# Mutating a minibinder against LexA

The target is the LexA repressor from Chloroflexota.

Target sequence: MALSTRQKHILAFIREFIIDNGYPPSIREIGEAADISSTSVVNYNLKALEKKGLIARDRTVSRGIRLPDLIPRLPDISAGLMRIPLLGRIAAGEPIPVPDTDFSLFDGETIELAQGIFPDQEGMYALQVRGDSMIDALVNDGDIVVMKHQQHANNGDMVAAWIKDKEETTLKHFYLENDTVRLQPANPRMQPIFIPAVNVEIQGKVVMVIRQL

Starting minibinder: SDDDKDERYYVIRVYLYDKENDKFKGINLEPVKLEKGKKYAYFVHLPSLGPDAEFDIKIKVDKKGNVKVKVKIKSKRYKVVKVEAVYVKENQ

Structure prediction before any mutation:
Amino acid sequence: MALSTRQKHILAFIREFIIDNGYPPSIREIGEAADISSTSVVNYNLKALEKKGLIARDRTVSRGIRLPDLIPRLPDISAGLMRIPLLGRIAAGEPIPVPDTDFSLFDGETIELAQGIFPDQEGMYALQVRGDSMIDALVNDGDIVVMKHQQHANNGDMVAAWIKDKEETTLKHFYLENDTVRLQPANPRMQPIFIPAVNVEIQGKVVMVIRQL
Amino acid sequence: SDDDKDERYYVIRVYLYDKENDKFKGINLEPVKLEKGKKYAYFVHLPSLGPDAEFDIKIKVDKKGNVKVKVKIKSKRYKVVKVEAVYVKENQ
Repeated sequence: MALSTRQKHILAFIREFIIDNGYPPSIREIGEAADISSTSVVNYNLKALEKKGLIARDRTVSRGIRLPDLIPRLPDISAGLMRIPLLGRIAAGEPIPVPDTDFSLFDGETIELAQGIFPDQEGMYALQVRGDSMIDALVNDGDIVVMKHQQHANNGDMVAAWIKDKEETTLKHFYLENDTVRLQPANPRMQPIFIPAVNVEIQGKVVMVIRQL
Repeated sequence: SDDDKDERYYVIRVYLYDKENDKFKGINLEPVKLEKGKKYAYFVHLPSLGPDAEFDIKIKVDKKGNVKVKVKIKSKRYKVVKVEAVYVKENQ
């Protein structure tokens, strides 16, 4: 049996309240949100939601409503900050300055990220965009591009790619279609580039772009 | 100068509703150092969430140090359902 409009409203309110507050709403708060003055009517609708498995209730406590599919908690990120190397600049027509050595040996400028933002943090570095030459990736002058050093890519990855025939670096979404790579611009006004896979070198995967406005 | 002060960073945590999978997802965005009475604006693109996963982030810190964050996402797949600023201790 489908949910009534009132039951949909109640469920949505419970979900939003738990997300916002970290604890469930009381019966009174549900009534106020749904414009229901009778606690008997609120409880009738909660029973209907419970029978459908959309909520669970512990009637022995004041705020005993639970959502079985409650959003998973993120790991505690108060464990600190991590630093990644800021290796220089990225501009069209130049190779990316990617070191061949272990990043732990570098003593240059860094930027900070929270620990645990990315599941695999090895090989990460940052570049600052110089000029407007990367507009096909919707990346502006002064942006910070966070990279993961790797020479392979999955379909859909945003990559820094060296195009051997053009001697040009570009930031694009990567797709391998047979023996041809399609480099798809993020900018919808730009056409994709089709290049034989042997003529494309992946220099890194873009994992984040940061712009302070 | 803050040579003798503990630095305090906030991570912007965004809770998203994934319309394709009918599930919620939580993500952590960039760390920011926030000062009382200041405003901040950031743009973040996370390609791992899709080519249109672009976030516009606005932060206001009142005179008492209370932090308010607004996040908009340009995505057909995700809806922002909650945002919070979570601070990170220097020596965790």

All structures and binding outcomes here are computational predictions, and none has been measured.

## Trial 1: E54K

Problem: What does E54K, a charge reversal in strand 4, do to the starting design?

Solution: Predicted binding is essentially unchanged. Glutamate and lysine both only graze target L138, so charge seems unimportant here. Binder Y9 loses its hydrogen bond to target E112 at no apparent cost. The starting design remains the current lead.

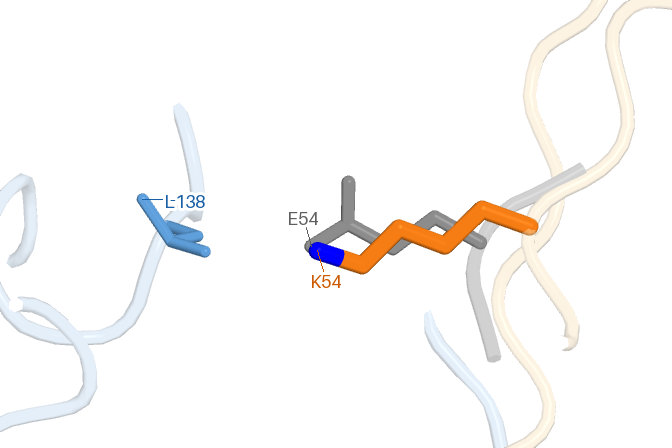
E54K near target L138, with the old side chain gray, the new one orange and target residues blue. In every panel, a dashed line is a polar contact in that particular model; only those that persist from model to model count as bonds in the text.

## Trial 2: Y15F

Problem: How does Y15F, which removes a hydroxyl in strand 1, affect the current lead?

Solution: The model finds binding about equally likely. The ring moves from target I71 to L74 and P75, keeping nonpolar company, while binder N28 gains hydrogen bonds to the target backbone at S78 and Q115. The mutation is not kept.

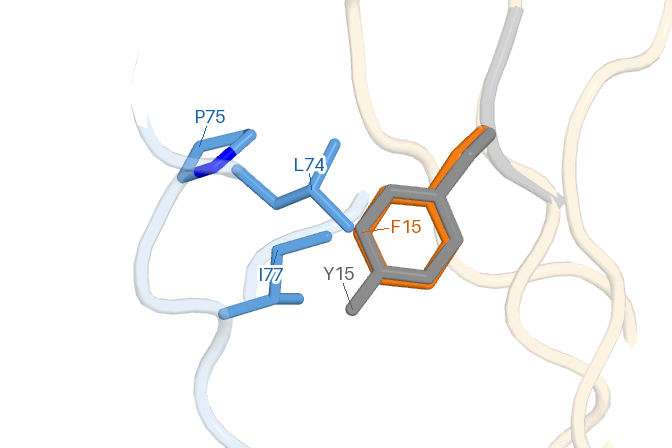
Y15F with target L74, P75 and I77, the old binder overlaid on the new pose.

## Trial 3: G26F

Problem: What follows when G26F adds an aromatic ring to strand 2?

Solution: The variant is far less likely to bind, by the model, and is dropped. Glycine brushes target L74, whereas phenylalanine yields no reliable pose. The large ring may simply not fit.

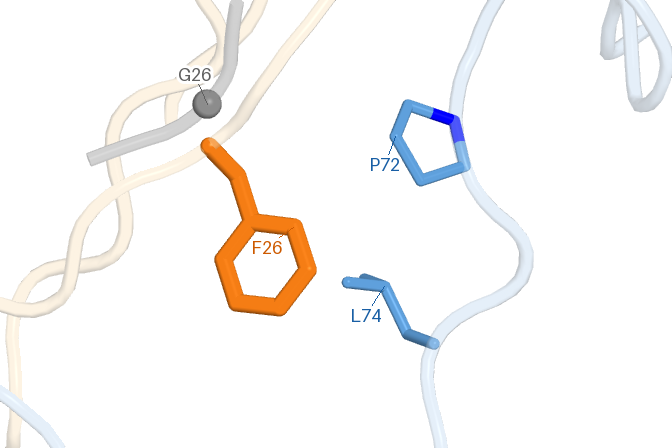
G26F beside target P72 and L74.

## Trial 4: K25I+G26P

Problem: How does the strand 2 pair K25I+G26P fare?

Solution: Binding becomes more likely in the model, and this variant is now the current lead. Neither lysine nor isoleucine at 25 holds a target contact. Proline at 26 nestles against target P72 and L74, where glycine only skimmed L74. A compact, rigid ring plausibly suits this nonpolar loop, although neither mutation is tested alone.

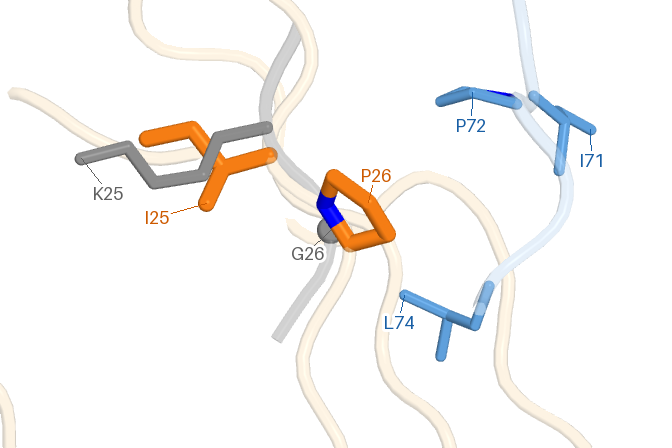
K25I+G26P with target I71, P72 and L74.

## Trial 5: Y15S+K79L

Problem: What is the effect of Y15S+K79L, in strands 1 and 6?

Solution: The predicted chance of binding falls sharply, so the pair is discarded. In the current lead, binder Y15 rests on target I71 and binder K79 on target I19. The variant has no dependable pose, and the loss cannot be assigned to either mutation.

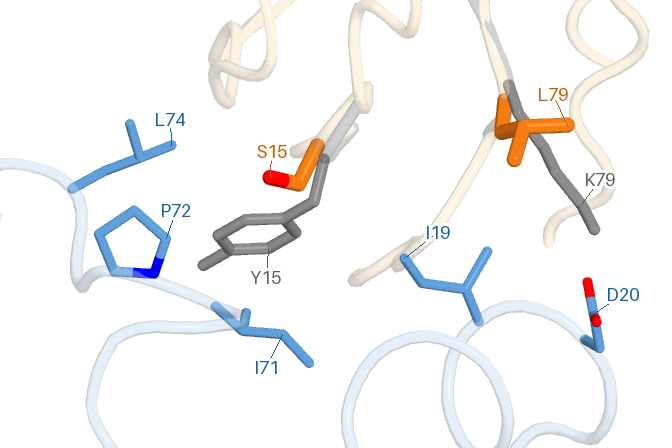
Y15S+K79L overlaid on the earlier design's pose, with target I19, D20, I71, P72 and L74.

## Trial 6: Y87F

Problem: Does Y87F, in strand 6, change the prediction?

Solution: By the model, binding is about as likely as before. Neither ring makes lasting contact with the target, which probably explains the indifference, although binder Y9 slips off target E112. Y87 stays.

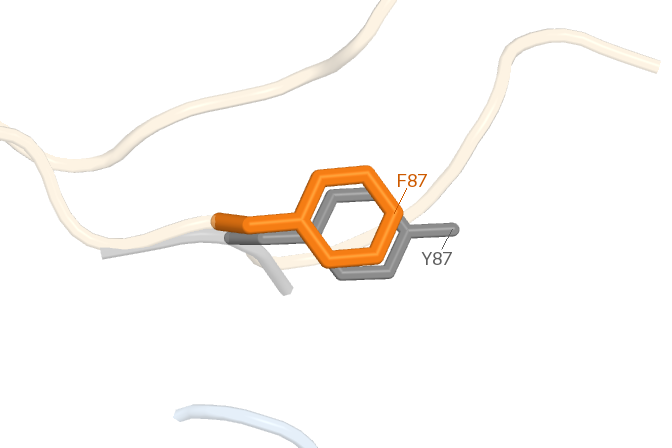
Y87F, with no target residue close enough to draw.

## Trial 7: K82L

Problem: What happens when K82L replaces a charged side chain in strand 6 with a nonpolar one?

Solution: The model rates the variant less likely to bind, so K82 stays. Lysine lies against target I71, while leucine only brushes target G22. Lysine's long hydrocarbon stem may provide a reach that branched leucine lacks.

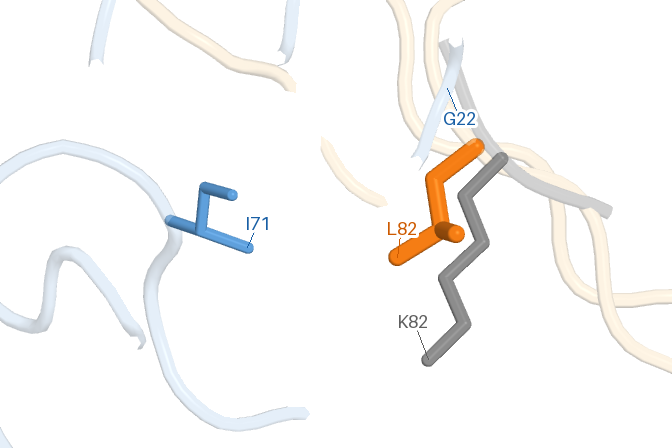
K82L with target G22 and I71.

## Trial 8: L46Q

Problem: How does L46Q, in the loop after strand 3, compare with the current lead?

Solution: It is much less likely to bind, according to the model, and is set aside. Leucine sits against target M208, but with glutamine no trustworthy pose emerges. A polar amide is probably a poor partner for this greasy surface.

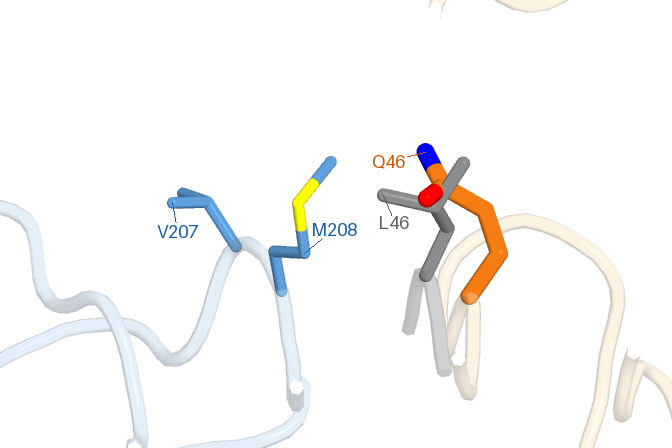
L46Q near target V207 and M208.

## Trial 9: P31Y

Problem: What does P31Y do in strand 2?

Solution: The model makes this variant more likely to bind, and it becomes the current lead. Proline touches target L81, E112 and L113; tyrosine keeps these and extends to G80 and A114. Its broader ring seems to cover the patch better. Elsewhere, binder P51 meets target H173, while binder Y9 leaves target L81 and E112 and binder E30 leaves target I210.

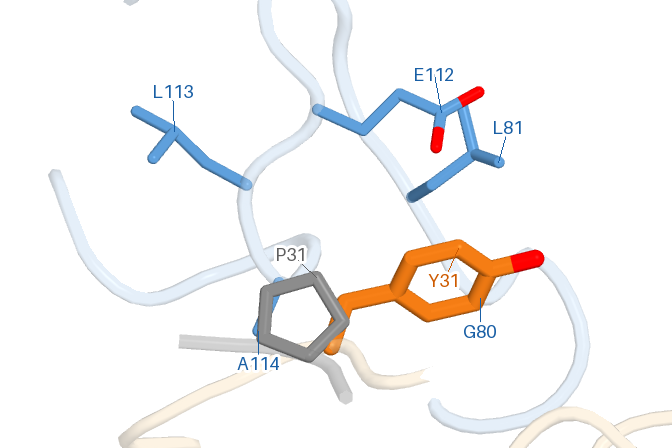
P31Y with target G80, L81, E112, L113 and A114.

## Trial 10: F43W+L46D

Problem: What comes of F43W+L46D, in strand 3 and the following loop?

Solution: Binding is far less likely by the model, and the pair is rejected. Tryptophan preserves phenylalanine's packing and backbone hydrogen bond with target R211 and adds V209. Aspartate gives up leucine's contacts with target I117 and M208, merely grazing V207. Binder N28 also loses its hydrogen bond to target Q115. Given L46Q, a charge at 46 is the likelier cause, but it is not isolated.

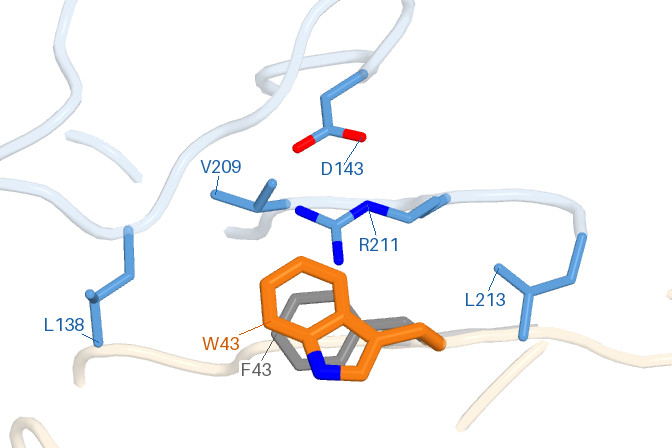
F43W with target L138, D143, V209, R211 and L213.

## Trial 11: H45W

Problem: How does the larger ring of H45W fare in strand 3?

Solution: The modelled likelihood of binding rises, making this the current lead. Histidine contacts target L138 and V209; tryptophan also reaches M158, H173 and V206, retaining the backbone hydrogen bond to V209. The indole appears to fill a largely nonpolar site, taking over contacts from binder P47 and P51. Binder L46 also gains target F118.

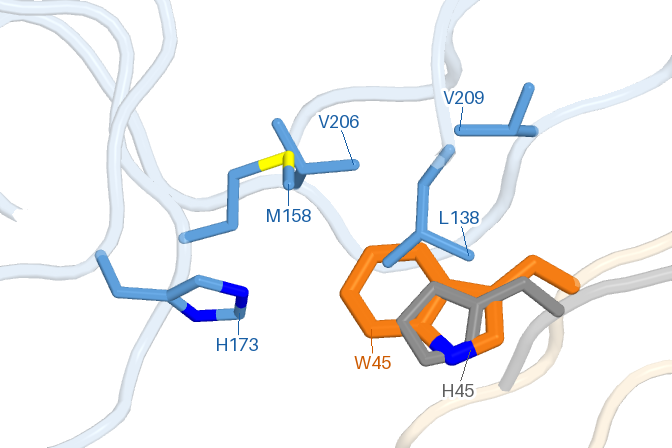
H45W with target L138, M158, H173, V206 and V209.

## Trial 12: Y31F

Problem: What happens when Y31F removes the hydroxyl at position 31?

Solution: The model sees no real difference in binding. Both rings lie on target L81, E112, L113 and A114, suggesting that the ring matters more than the hydroxyl. A new salt bridge between binder K33 and target E112 brings no evident benefit. Y31 stays.

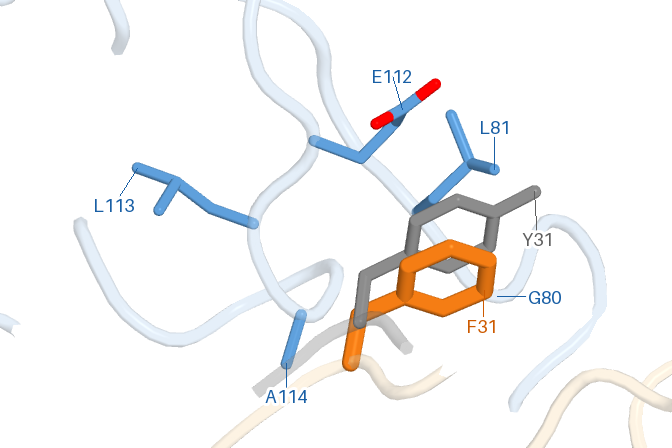
Y31F with target G80, L81, E112, L113 and A114.

## Trial 13: F43D+L46M

Problem: How does F43D+L46M compare with the current lead?

Solution: The model judges it far less likely to bind, and it is not kept. Aspartate retains the backbone hydrogen bond to target R211, but its packing moves from R211 to L213. Methionine keeps leucine's contacts with target I117 and M208 but misses F118. Binder N28 trades its hydrogen bond with target Q115 for one with G116. Either mutation could be responsible, and the preserved backbone bond seems insufficient to compensate.

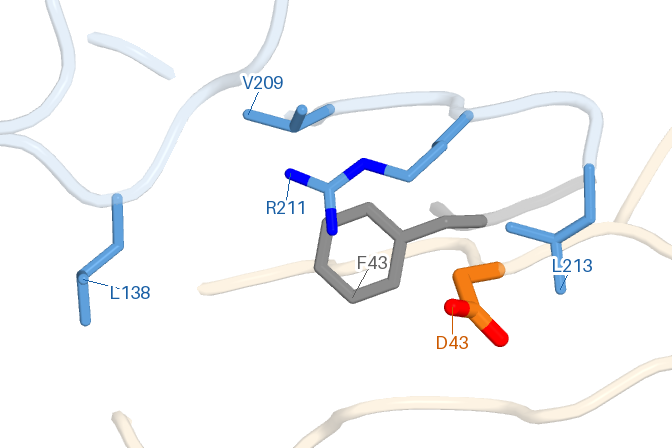
F43D with target L138, V209, R211 and L213.

## Trial 14: D22L

Problem: What does D22L, which removes a charge in strand 2, do?

Solution: Predicted binding holds steady. Neither side chain engages the target consistently, so the added hydrophobicity apparently has nothing to work with. D22 stays.

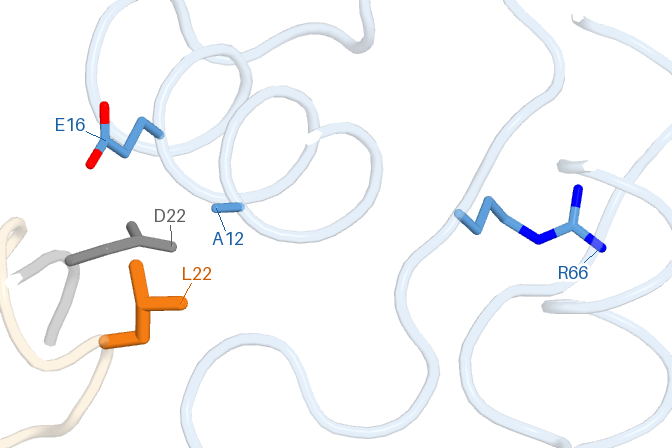
D22L with target A12, E16 and R66.

## Trial 15: I27L

Problem: Does the altered branching of I27L matter in strand 2?

Solution: The variant is about as likely to bind, by the model. Isoleucine skims target I77, and leucine skims I77 and I117, contacts probably too light to matter. Binder Y15 also picks up target I71. The current lead stands.

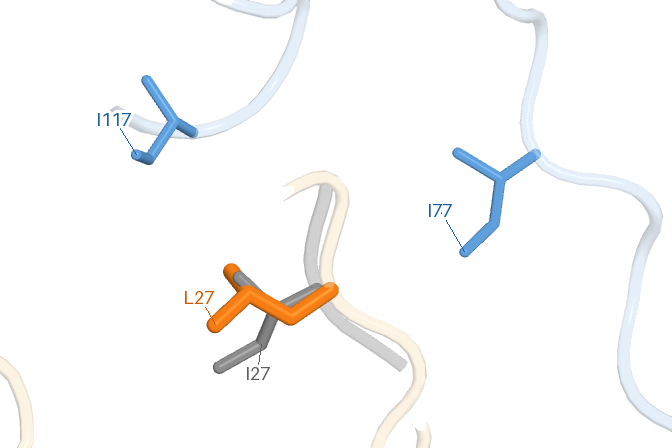
I27L near target I77 and I117.

## Trial 16: Y15R+K23R

Problem: What is the result of Y15R+K23R, in strands 1 and 2?

Solution: Binding becomes much less likely in the model, so neither is kept. Arginine at 15 loses tyrosine's contact with target L74, while position 23 has no stable contact before or after. The pose shifts: binder R13 loses its hydrogen bond to target I77, and binder V11 and F24 leave target A79 and P72. The two mutations' effects cannot be separated.

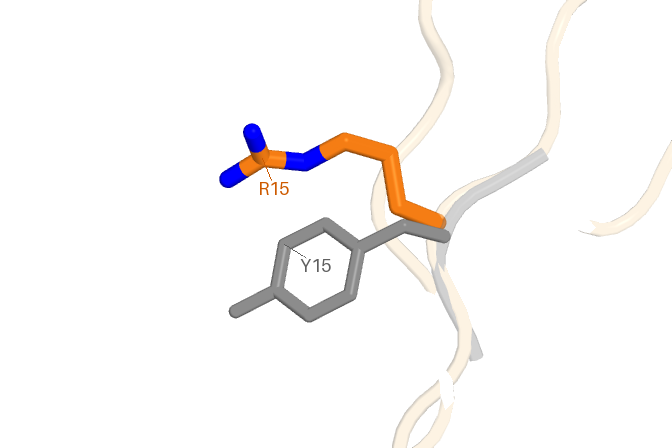
Y15R, the old binder overlaid on the new pose, with no target residue close enough to draw.

## Trial 17: Y15F

Problem: What does Y15F do now that the current lead has changed?

Solution: The modelled chance of binding again stays level, and Y15 is retained. Phenylalanine lacks tyrosine's steady contact with target L74, and binder R13 stops packing against target I77. Losing the L74 contact therefore seems insufficient to explain the previous trial.

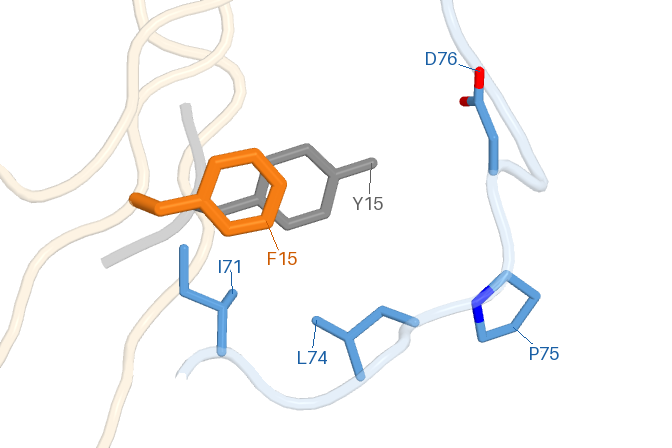
Y15F with target I71, L74, P75 and D76.

## Trial 18: D22E+V44S

Problem: How does D22E+V44S, in strands 2 and 3, fare?

Solution: This variant is less likely to bind, by the model, and is dropped. Position 22 still has no steady partner. Valine at 44 presses on target M208, whereas serine only grazes M208 and V209. Lost nonpolar packing is the probable, though not isolated, cause, and new contacts from binder I27 and L49 to target I117 do not offset it.

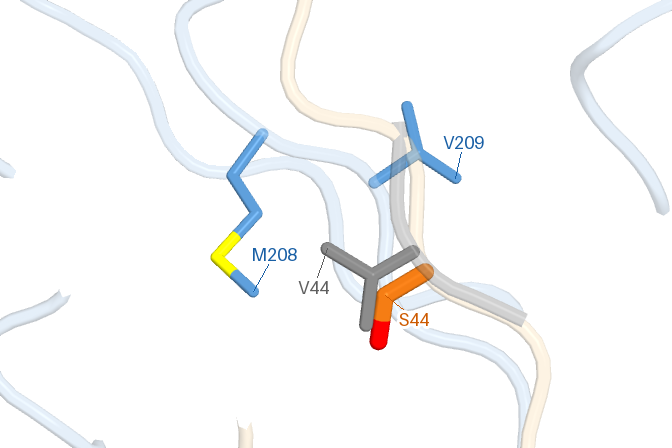
V44S near target M208 and V209.

## What this target wants

The best design carries K25I+G26P+P31Y+H45W. By the model, it is far more likely to bind than the starting design and has a confidently predicted interface.

Final minibinder: SDDDKDERYYVIRVYLYDKENDKFIPINLEYVKLEKGKKYAYFVWLPSLGPDAEFDIKIKVDKKGNVKVKVKIKSKRYKVVKVEAVYVKENQ

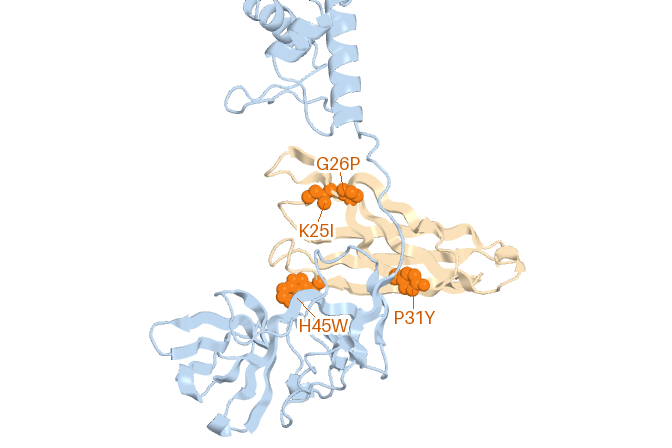
The final complex, with the target pale blue, the binder pale orange and the mutated side chains as orange spheres.

The predictions favor a paired strand at the core, with binder A41, F43 and W45 forming backbone hydrogen bonds to target L213, R211 and V209. Around it they favor nonpolar side chains: tryptophan at 45 across target L138, M158, H173 and V206, leucine at 46 against I117, F118 and M208, and probably valine at 44 and phenylalanine at 43.

On binder strand 2, they favor tyrosine or phenylalanine at 31, covering target L81 and E112 to A114, and compact proline at 26, tested only alongside I25. Proline joins binder R13, Y15, F24 and N28 along the target loop from P72 to S78. Binder position 15 accepts either tyrosine or phenylalanine, and lysine is preferred to leucine at 82.

The predictions argue against phenylalanine at 26 and glutamine at 46. With less certainty, since these come in pairs, they also disfavor aspartate at 43 or 46, serine at 44, and serine or arginine at 15. The single mutations tried at binder positions 22, 27, 54 and 87, which touch the target lightly or not at all, offer no predicted gain.